The target is an HTH crp-type domain-containing protein from Eubacteriales.

Target sequence: MLNIVSMKNISLTQKIEFTSKRTTREKLLAYLATEAKKSGSSHFCIPFNRQELADYLSVERSAMSAELSKLRDDGVLKFHKNQFDLL

Starting binder: QEDKLIVRIIIIIIKSVIKDEIRARKKGKGGESEADEIKKLKKAAKKIKKAVKKAKDNEENIDKALDKLKKLLKSSGYKTLLSIFNLLINQ

Structure prediction before any mutation:
């Protein structure tokens, strides 16, 4: 019971921070950082395809894809399908 | 080990913010205060990375590195980075 309530509270807080006045880039970074921590590794998978992720973060898919490409070109991350590596 | 991963993740995010800010300045969007903040972030990231390397075998040094990083993020005015840091620590 307590762990379930704690997980719900953390999830609601996480969603609020993802949907606040942040830019698409900031939402992506916050999300990917959280997923890396949850997995315990800088190499991890996410449970979303691109459209699902865009919907989850409340951003336009094309804007999200552009930011992902910028992050990759900056050498900050790699990705293939739902697999990510923070560099 | 988890704390070392958190520090690494935050350093990667700081690098991302720095590169994005540099790109914005090439397009003429940055200000003078942003240049100082970028310099502070680069210097802090370097210091934290060194501290993490020294602390590989000592978890107390990792805690000190996290505290130093938090203070730096607060003083930098980058609220999004501080928010991400707090999110990662409080899981």
């Amino acid at each position: 019971m307590l762990n379930i309530v704690s997980m719900k509270n953390i999830s609601l807080t996480q969603k609020i921070e993802f949907t606040s006045k942040r830019t698409t880039r900031e939402k992506l970074l916050a999300y990917l950082a959280t997923e890396a921590k949850k997995s315990g590794s800088s190499h991890f998978c996410i449970p979303f395809n691109r459209q699902e992720l865009a919907d989850y973060l409340s951003v336009e898919r094309s804007a999200m894809s552009a930011e992902l490409s910028k992050l990759r070109d900056d050498g900050v991350l790699k990705f293939h399908k739902n697999q990510f590596d923070l560099l | 080990q988890e704390d070392k991963l958190i520090v690494r993740i935050i350093i990667i995010i700081i690098k991302s913010v720095i590169k994005d800010e540099i790109r914005a300045r090439k397009k003429g969007k940055g200000g003078e205060s942003e240049a100082d903040e970028i310099k502070k972030l680069k210097k802090a990231a370097k210091k934290i990375k060194k501290a993490v390397k020294k602390a590989k075998d000592n978890e107390e040094n990792i805690d000190k590195a996290l505290d130093k990083l938090k203070k730096l993020l607060k003083s930098s005015g980058y609220k999004t980075l501080l928010s991400i840091f707090n999110l990662l620590i409080n899981q």

Every structure and outcome here is a computer prediction, and none is a laboratory measurement.

What does phenylalanine do in place of the binder's Leu88? This helix 4 leucine rests against the target's Ala33 and Lys37, with a backbone hydrogen bond to the latter.

Result: The mutant ranks far lower, and its position on the target becomes uncertain. A rigid ring may not fit where the branched leucine does.

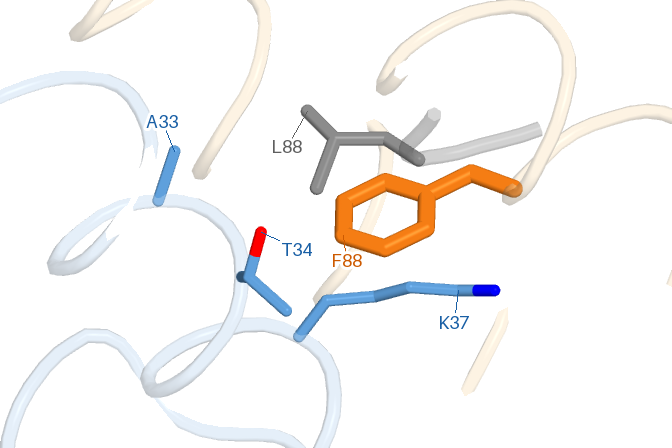
Phenylalanine in place of Leu88, overlaid on the earlier pose near Ala33, Thr34 and Lys37, with the old side chain gray, the new one orange and target residues blue. Each close-up shows one of several predicted models, with close polar atoms joined by dashes; the text follows the consensus of the predictions, so the two can differ.

How does asparagine fare in place of Arg23? On helix 1, the arginine forms a salt bridge with the target's Asp74 but sits near the similarly charged Arg25.

Result: It comes out far behind in the prediction, with no reliable placement. Losing the salt bridge probably outweighs any relief from repulsion.

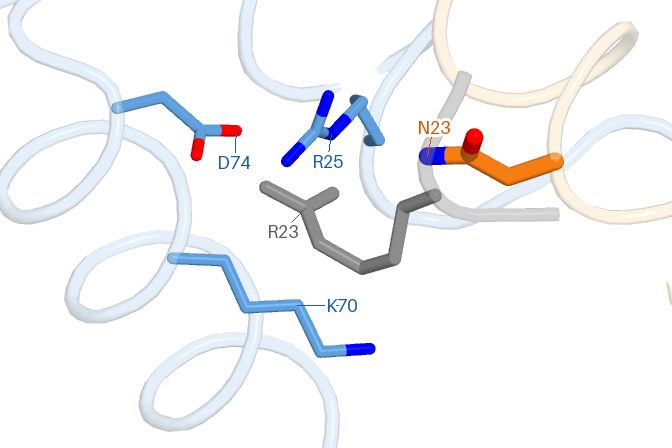
Asparagine in place of Arg23, near the target's Arg25, Lys70 and Asp74.

What if helix 1 takes tyrosine in place of Ile12, valine in place of Ile13, asparagine in place of Asp20 and valine in place of Arg23? The isoleucines touch target leucines, Ile12 meeting Leu86 and Leu87 and Ile13 meeting Leu29. Asp20 pairs with the target's Arg25, and Arg23 with its Asp74.

Result: The predicted effect is strongly negative, and no dependable complex emerges. Removing both salt bridges could explain this, though the hydrophobic changes may contribute.

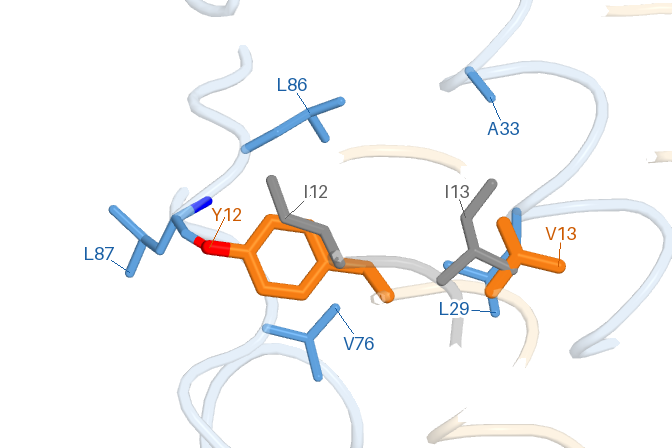
Tyrosine in place of Ile12 and valine in place of Ile13, with the target's Leu29, Val76, Leu86 and Leu87.

How about lysine in place of Ile12, methionine in place of Lys15, arginine in place of Asp20 and glutamate in place of Gln91? Ile12 and Asp20 make the contacts just described, Lys15 has no consistent partner, and the terminal Gln91 leans on the target's Lys37.

Result: This set ranks far lower, leaving the binding geometry unresolved. Charge beside the target's leucines and an arginine facing its Arg25 are both plausible costs.

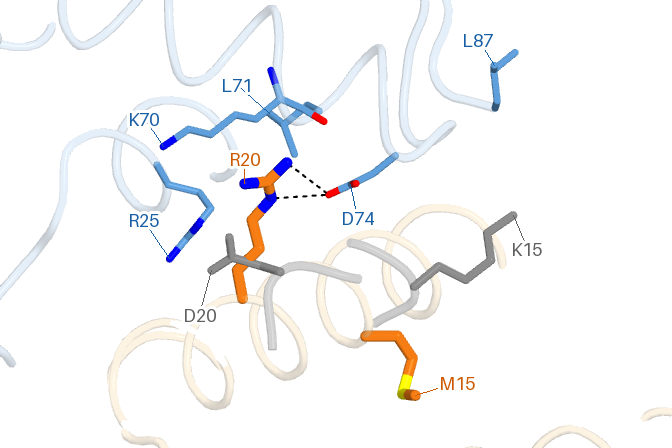
Arginine in place of Asp20 and methionine in place of Lys15, with the target's Arg25, Lys70, Asp74 and Leu87.

What comes of histidine in place of Arg8 and glutamate in place of Asn86? Arg8, on helix 1, only grazes the target's Leu87, while Asn86, on helix 4, makes no lasting contact.

Result: The pair comes out ahead in the prediction and becomes the baseline. His8 brushes the target's Ser42, Leu86 and Leu87, and Glu86 has no regular partner. Such light contacts do not explain the gain.

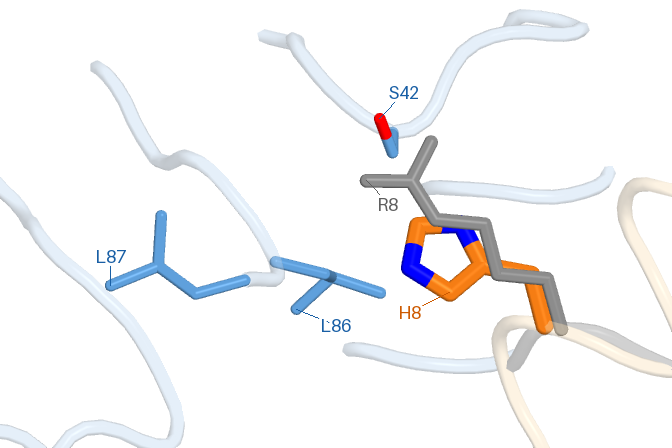
Histidine in place of Arg8, near the target's Ser42, Leu86 and Leu87.

What happens with isoleucine in place of Lys19? This helix 1 lysine lies against the target's Asp74 and hydrogen bonds to its backbone.

Result: The mutation is expected to hurt. Ile19 still touches Asp74, but the binder shifts, bringing its Leu81 against the target's Glu26. The likely cost is the hydrogen bond, which a hydrocarbon side chain cannot make.

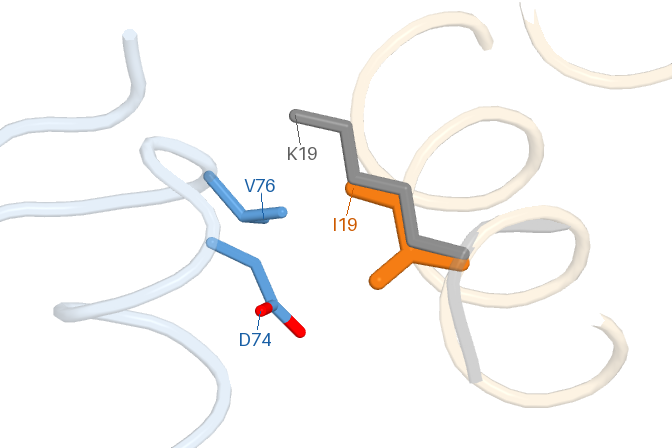
Isoleucine in place of Lys19, beside the target's Asp74 and Val76.

What about tyrosine in place of Ile12, glutamine in place of Arg23, alanine in place of Leu88 and tryptophan in place of Gln91? Ile12 now touches the target's Val76, Leu86 and Leu87, and Arg23 pairs with its Asp74. Leu88 covers its Ala33 and Lys37, and both Leu88 and Gln91 form backbone hydrogen bonds with that lysine.

Result: The mutant falls far behind in the prediction, without a trustworthy docked position. Lost charge and altered packing could both matter.

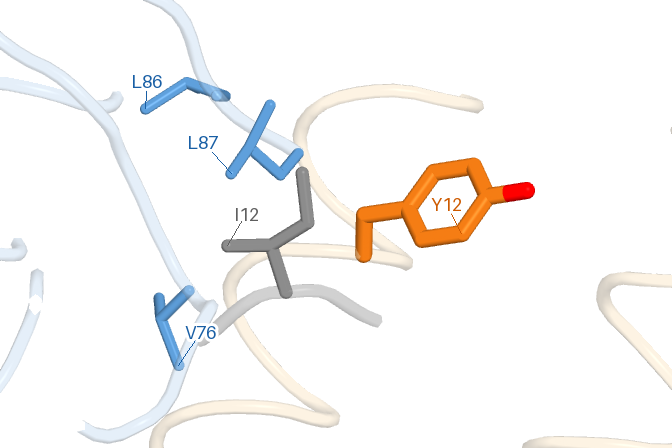
Tyrosine in place of Ile12, overlaid on the earlier pose with the target's Val76, Leu86 and Leu87.

How do histidine in place of Glu2 and glutamate in place of Asp20 compare? These helix 1 acids form salt bridges with the target's Lys37 and Arg25, respectively, and Asp20 also sits near its negative Glu67.

Result: Together they rank lower. Glu20 keeps Arg25, adds a bridge to Lys70 and remains near Glu67, while His2 hardly reaches Lys37. Losing that charge pair may cost more than the new one returns.

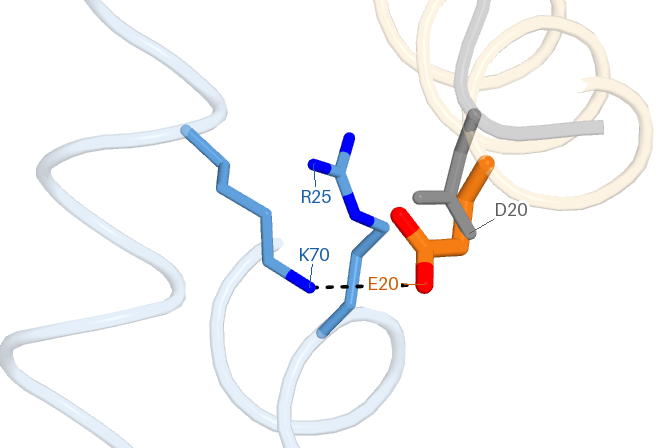
Glutamate in place of Asp20, with the target's Arg25 and Lys70.

What does tryptophan in place of Gln91 do alone? The glutamine has a backbone hydrogen bond with the target's Lys37.

Result: The predicted effect is strongly negative, with no convincing arrangement of the two chains. The bulky ring may be hard to accommodate here, and it could account for the earlier loss that included it.

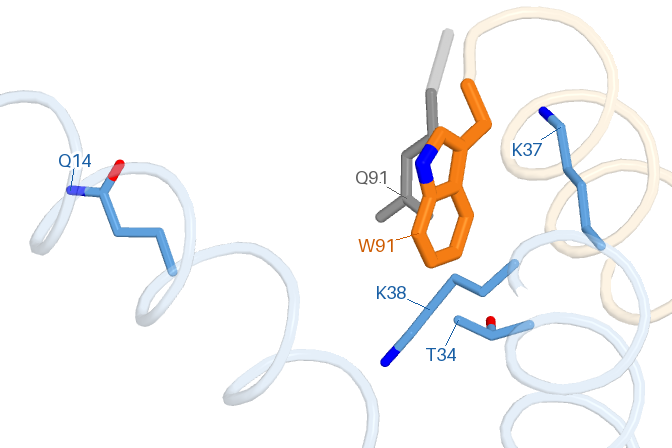
Tryptophan in place of Gln91, near the target's Gln14, Thr34, Lys37 and Lys38.

What follows from valine in place of Asp3, lysine in place of Glu34, isoleucine in place of Ala35 and glutamate in place of Leu87? Asp3 on helix 1 and Glu34 and Ala35 on helix 2 have no stable target contacts. The binder's Leu87, on helix 4, skims the target's Glu17, Phe18 and Thr34.

Result: The mutant comes out far ahead in the prediction, and all four mutations join the baseline. Glu87 forms a salt bridge with the target's Arg22, while the other three still lack partners. Meanwhile, Lys19 loses its hydrogen bond to the target's Asp74, and Asp20 its bridge to Arg25. The new charge pair is an appealing explanation, but it is not tested alone.

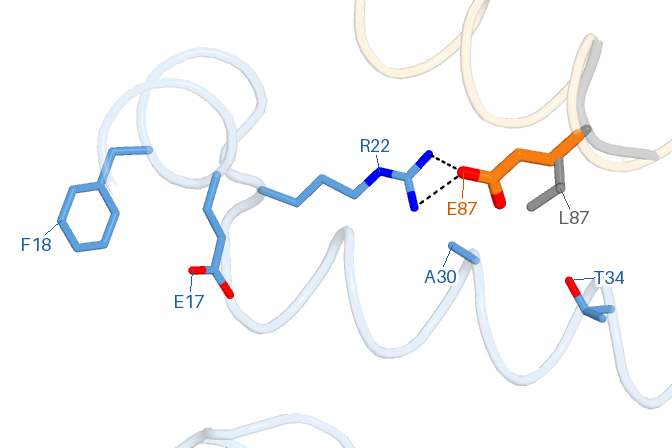
Glutamate in place of Leu87, with the target's Glu17, Phe18, Arg22 and Thr34.

How does tryptophan fare in place of Ile89, a helix 4 residue with no regular target contact?

Result: It ranks lower. Trp89 finds no partner either, so the contacts offer no explanation.

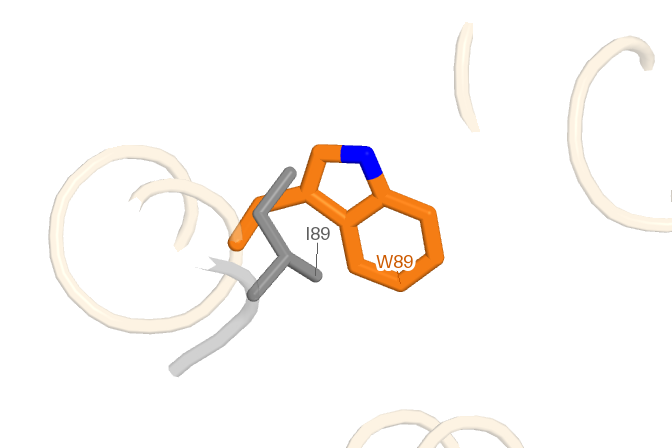
Tryptophan in place of Ile89, with no target residue close enough to draw.

And tyrosine in place of the same Ile89?

Result: This one ranks far lower, again without lasting target contact. Both rings might disturb the binder's own packing.

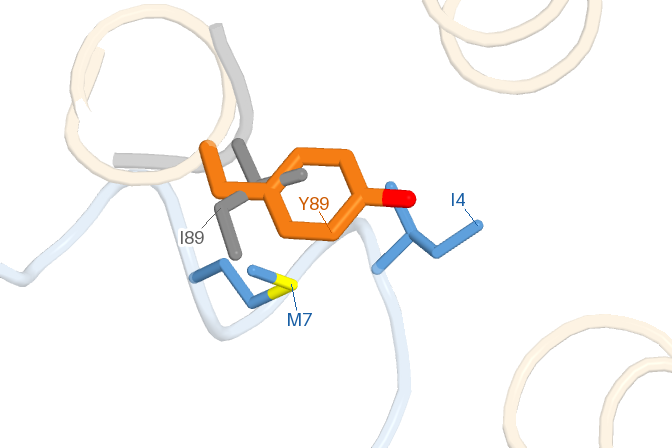
Tyrosine in place of Ile89, with the old binder overlaid on the new pose near the target's Ile4 and Met7.

What does tyrosine do in place of Ile9, which sits on helix 1 against the target's Ala33?

Result: It is expected to hurt badly. Tyr9 touches the target's Ala33, Ala36 and Leu86 and hydrogen bonds to its Ser41 backbone, and Asp20 regains its bridge to Arg25. However, Ser16 trades its backbone hydrogen bond with Arg25 for a side-chain one and leaves the target's Val76, while Leu88 stops packing against Lys37. The ring may win contacts by unseating its neighbors.

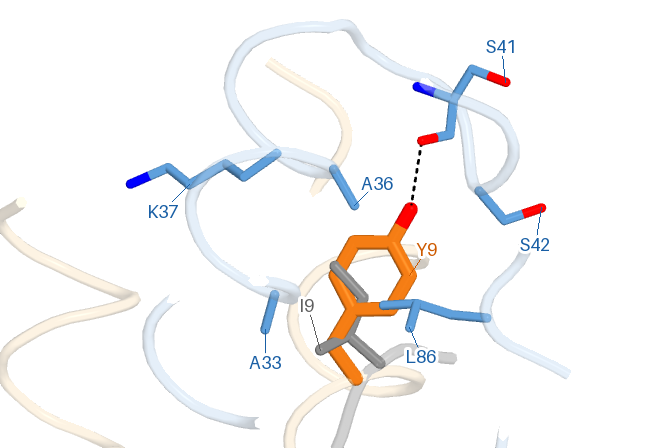
Tyrosine in place of Ile9, among the target's Ala33, Ala36, Ser41 and Leu86.

What about lysine in place of Arg23 with arginine in place of Glu87? Arg23 bridges to the target's Asp74, touches its Lys70 and lies near its Arg25, while Glu87 pairs with its Arg22.

Result: The predicted effect is strongly negative. Lys23 keeps the bridge but loses Lys70, and Arg87 sets positive charge beside Arg22. Ser16 and Lys19 gain hydrogen bonds to the target's Arg25 and Asp74, respectively. The charge reversal is the likelier cause, though the lysine may share the blame.

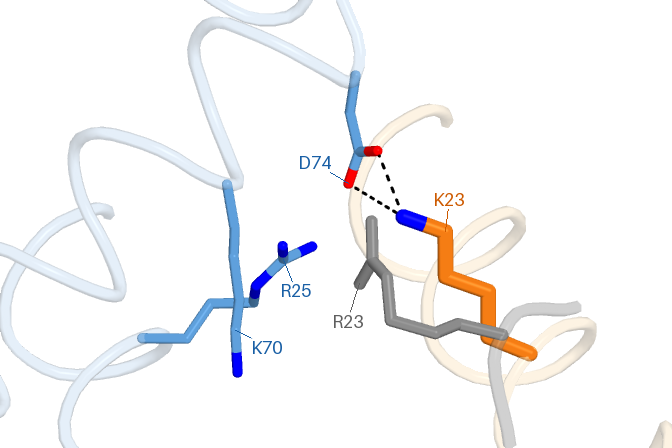
Lysine in place of Arg23, near the target's Arg25, Lys70 and Asp74.

How do isoleucine in place of Leu5 and valine in place of Ile13 perform? On helix 1, Leu5 lies along the target's Gly40, Ser41 and Ser42 loop, and Ile13 meets its Leu29.

Result: The mutant comes out behind in the prediction. Ile5 keeps only Ser41, and Val13 scarcely reaches Leu29. Thinner packing probably outweighs new hydrogen bonds from Thr80 to the target's Glu26 and from Gln91 to its Thr34.

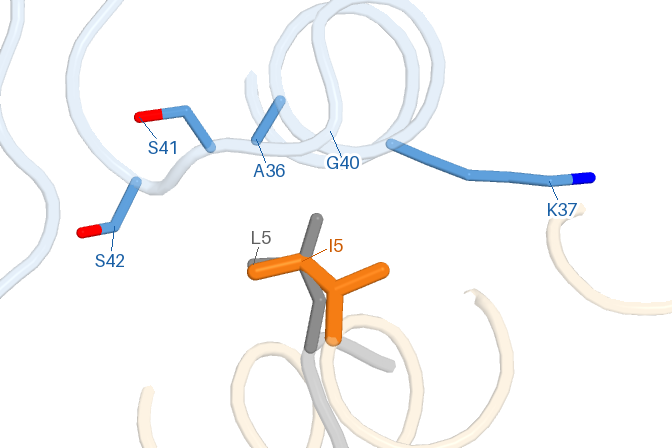
Isoleucine in place of Leu5, beside the target's Gly40, Ser41 and Ser42.

What does valine do in place of Ile12, which touches the target's Val76, Leu86 and Leu87?

Result: It ranks higher and becomes the baseline. Val12 keeps only Leu86, but Ile9 now reaches that leucine too, and Thr80 hydrogen bonds to the target's Glu26. A smaller hydrophobic side chain may let the helix settle better.

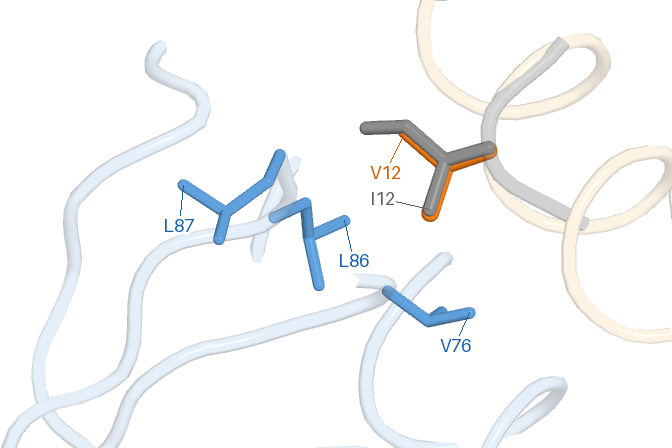
Valine in place of Ile12, with the target's Val76, Leu86 and Leu87.

This last mutant is the best overall, ranking far above the start with a confidently predicted interface. It carries Val3, His8, Val12, Lys34, Ile35, Glu86 and Glu87.

Final binder: QEVKLIVHIIIVIIKSVIKDEIRARKKGKGGESKIDEIKKLKKAAKKIKKAVKKAKDNEENIDKALDKLKKLLKSSGYKTLLSIFEELINQ

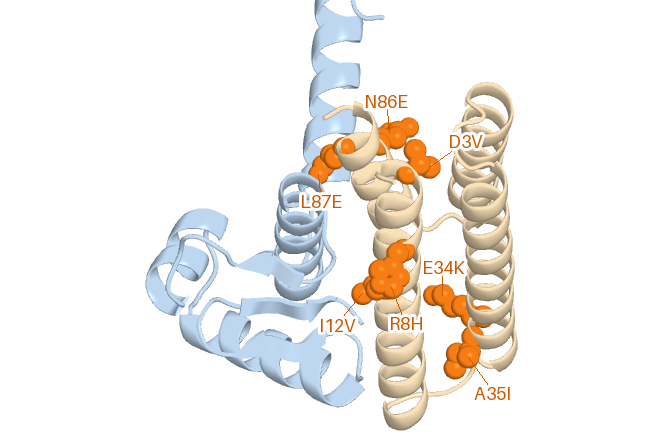
The final complex, with the target pale blue, the binder pale orange and side chains that differ from the start as orange spheres.

Against this target, the predictions favor aliphatic side chains of modest size on helices 1 and 4. Leu5 covers the target's Gly40 to Ser42 loop, Ile9 and Leu88 meet its Ala33 and Lys37, and Val12 rests on its Leu86. Keeping isoleucine at binder position 13 also looks sensible, although it is never changed alone.

Around that core, the predictions favor complementary charges: Glu2 for the target's Lys37, Arg23 for its Asp74 and Glu87 for its Arg22, with Lys19 also beside Asp74. The evidence for Glu2 and Glu87 comes from combined mutations. They disfavor aromatic rings at binder positions 9, 88, 89 and 91, uncharged replacements at 19 and 23, and probably positive charges at 20 and 87, which face target arginines.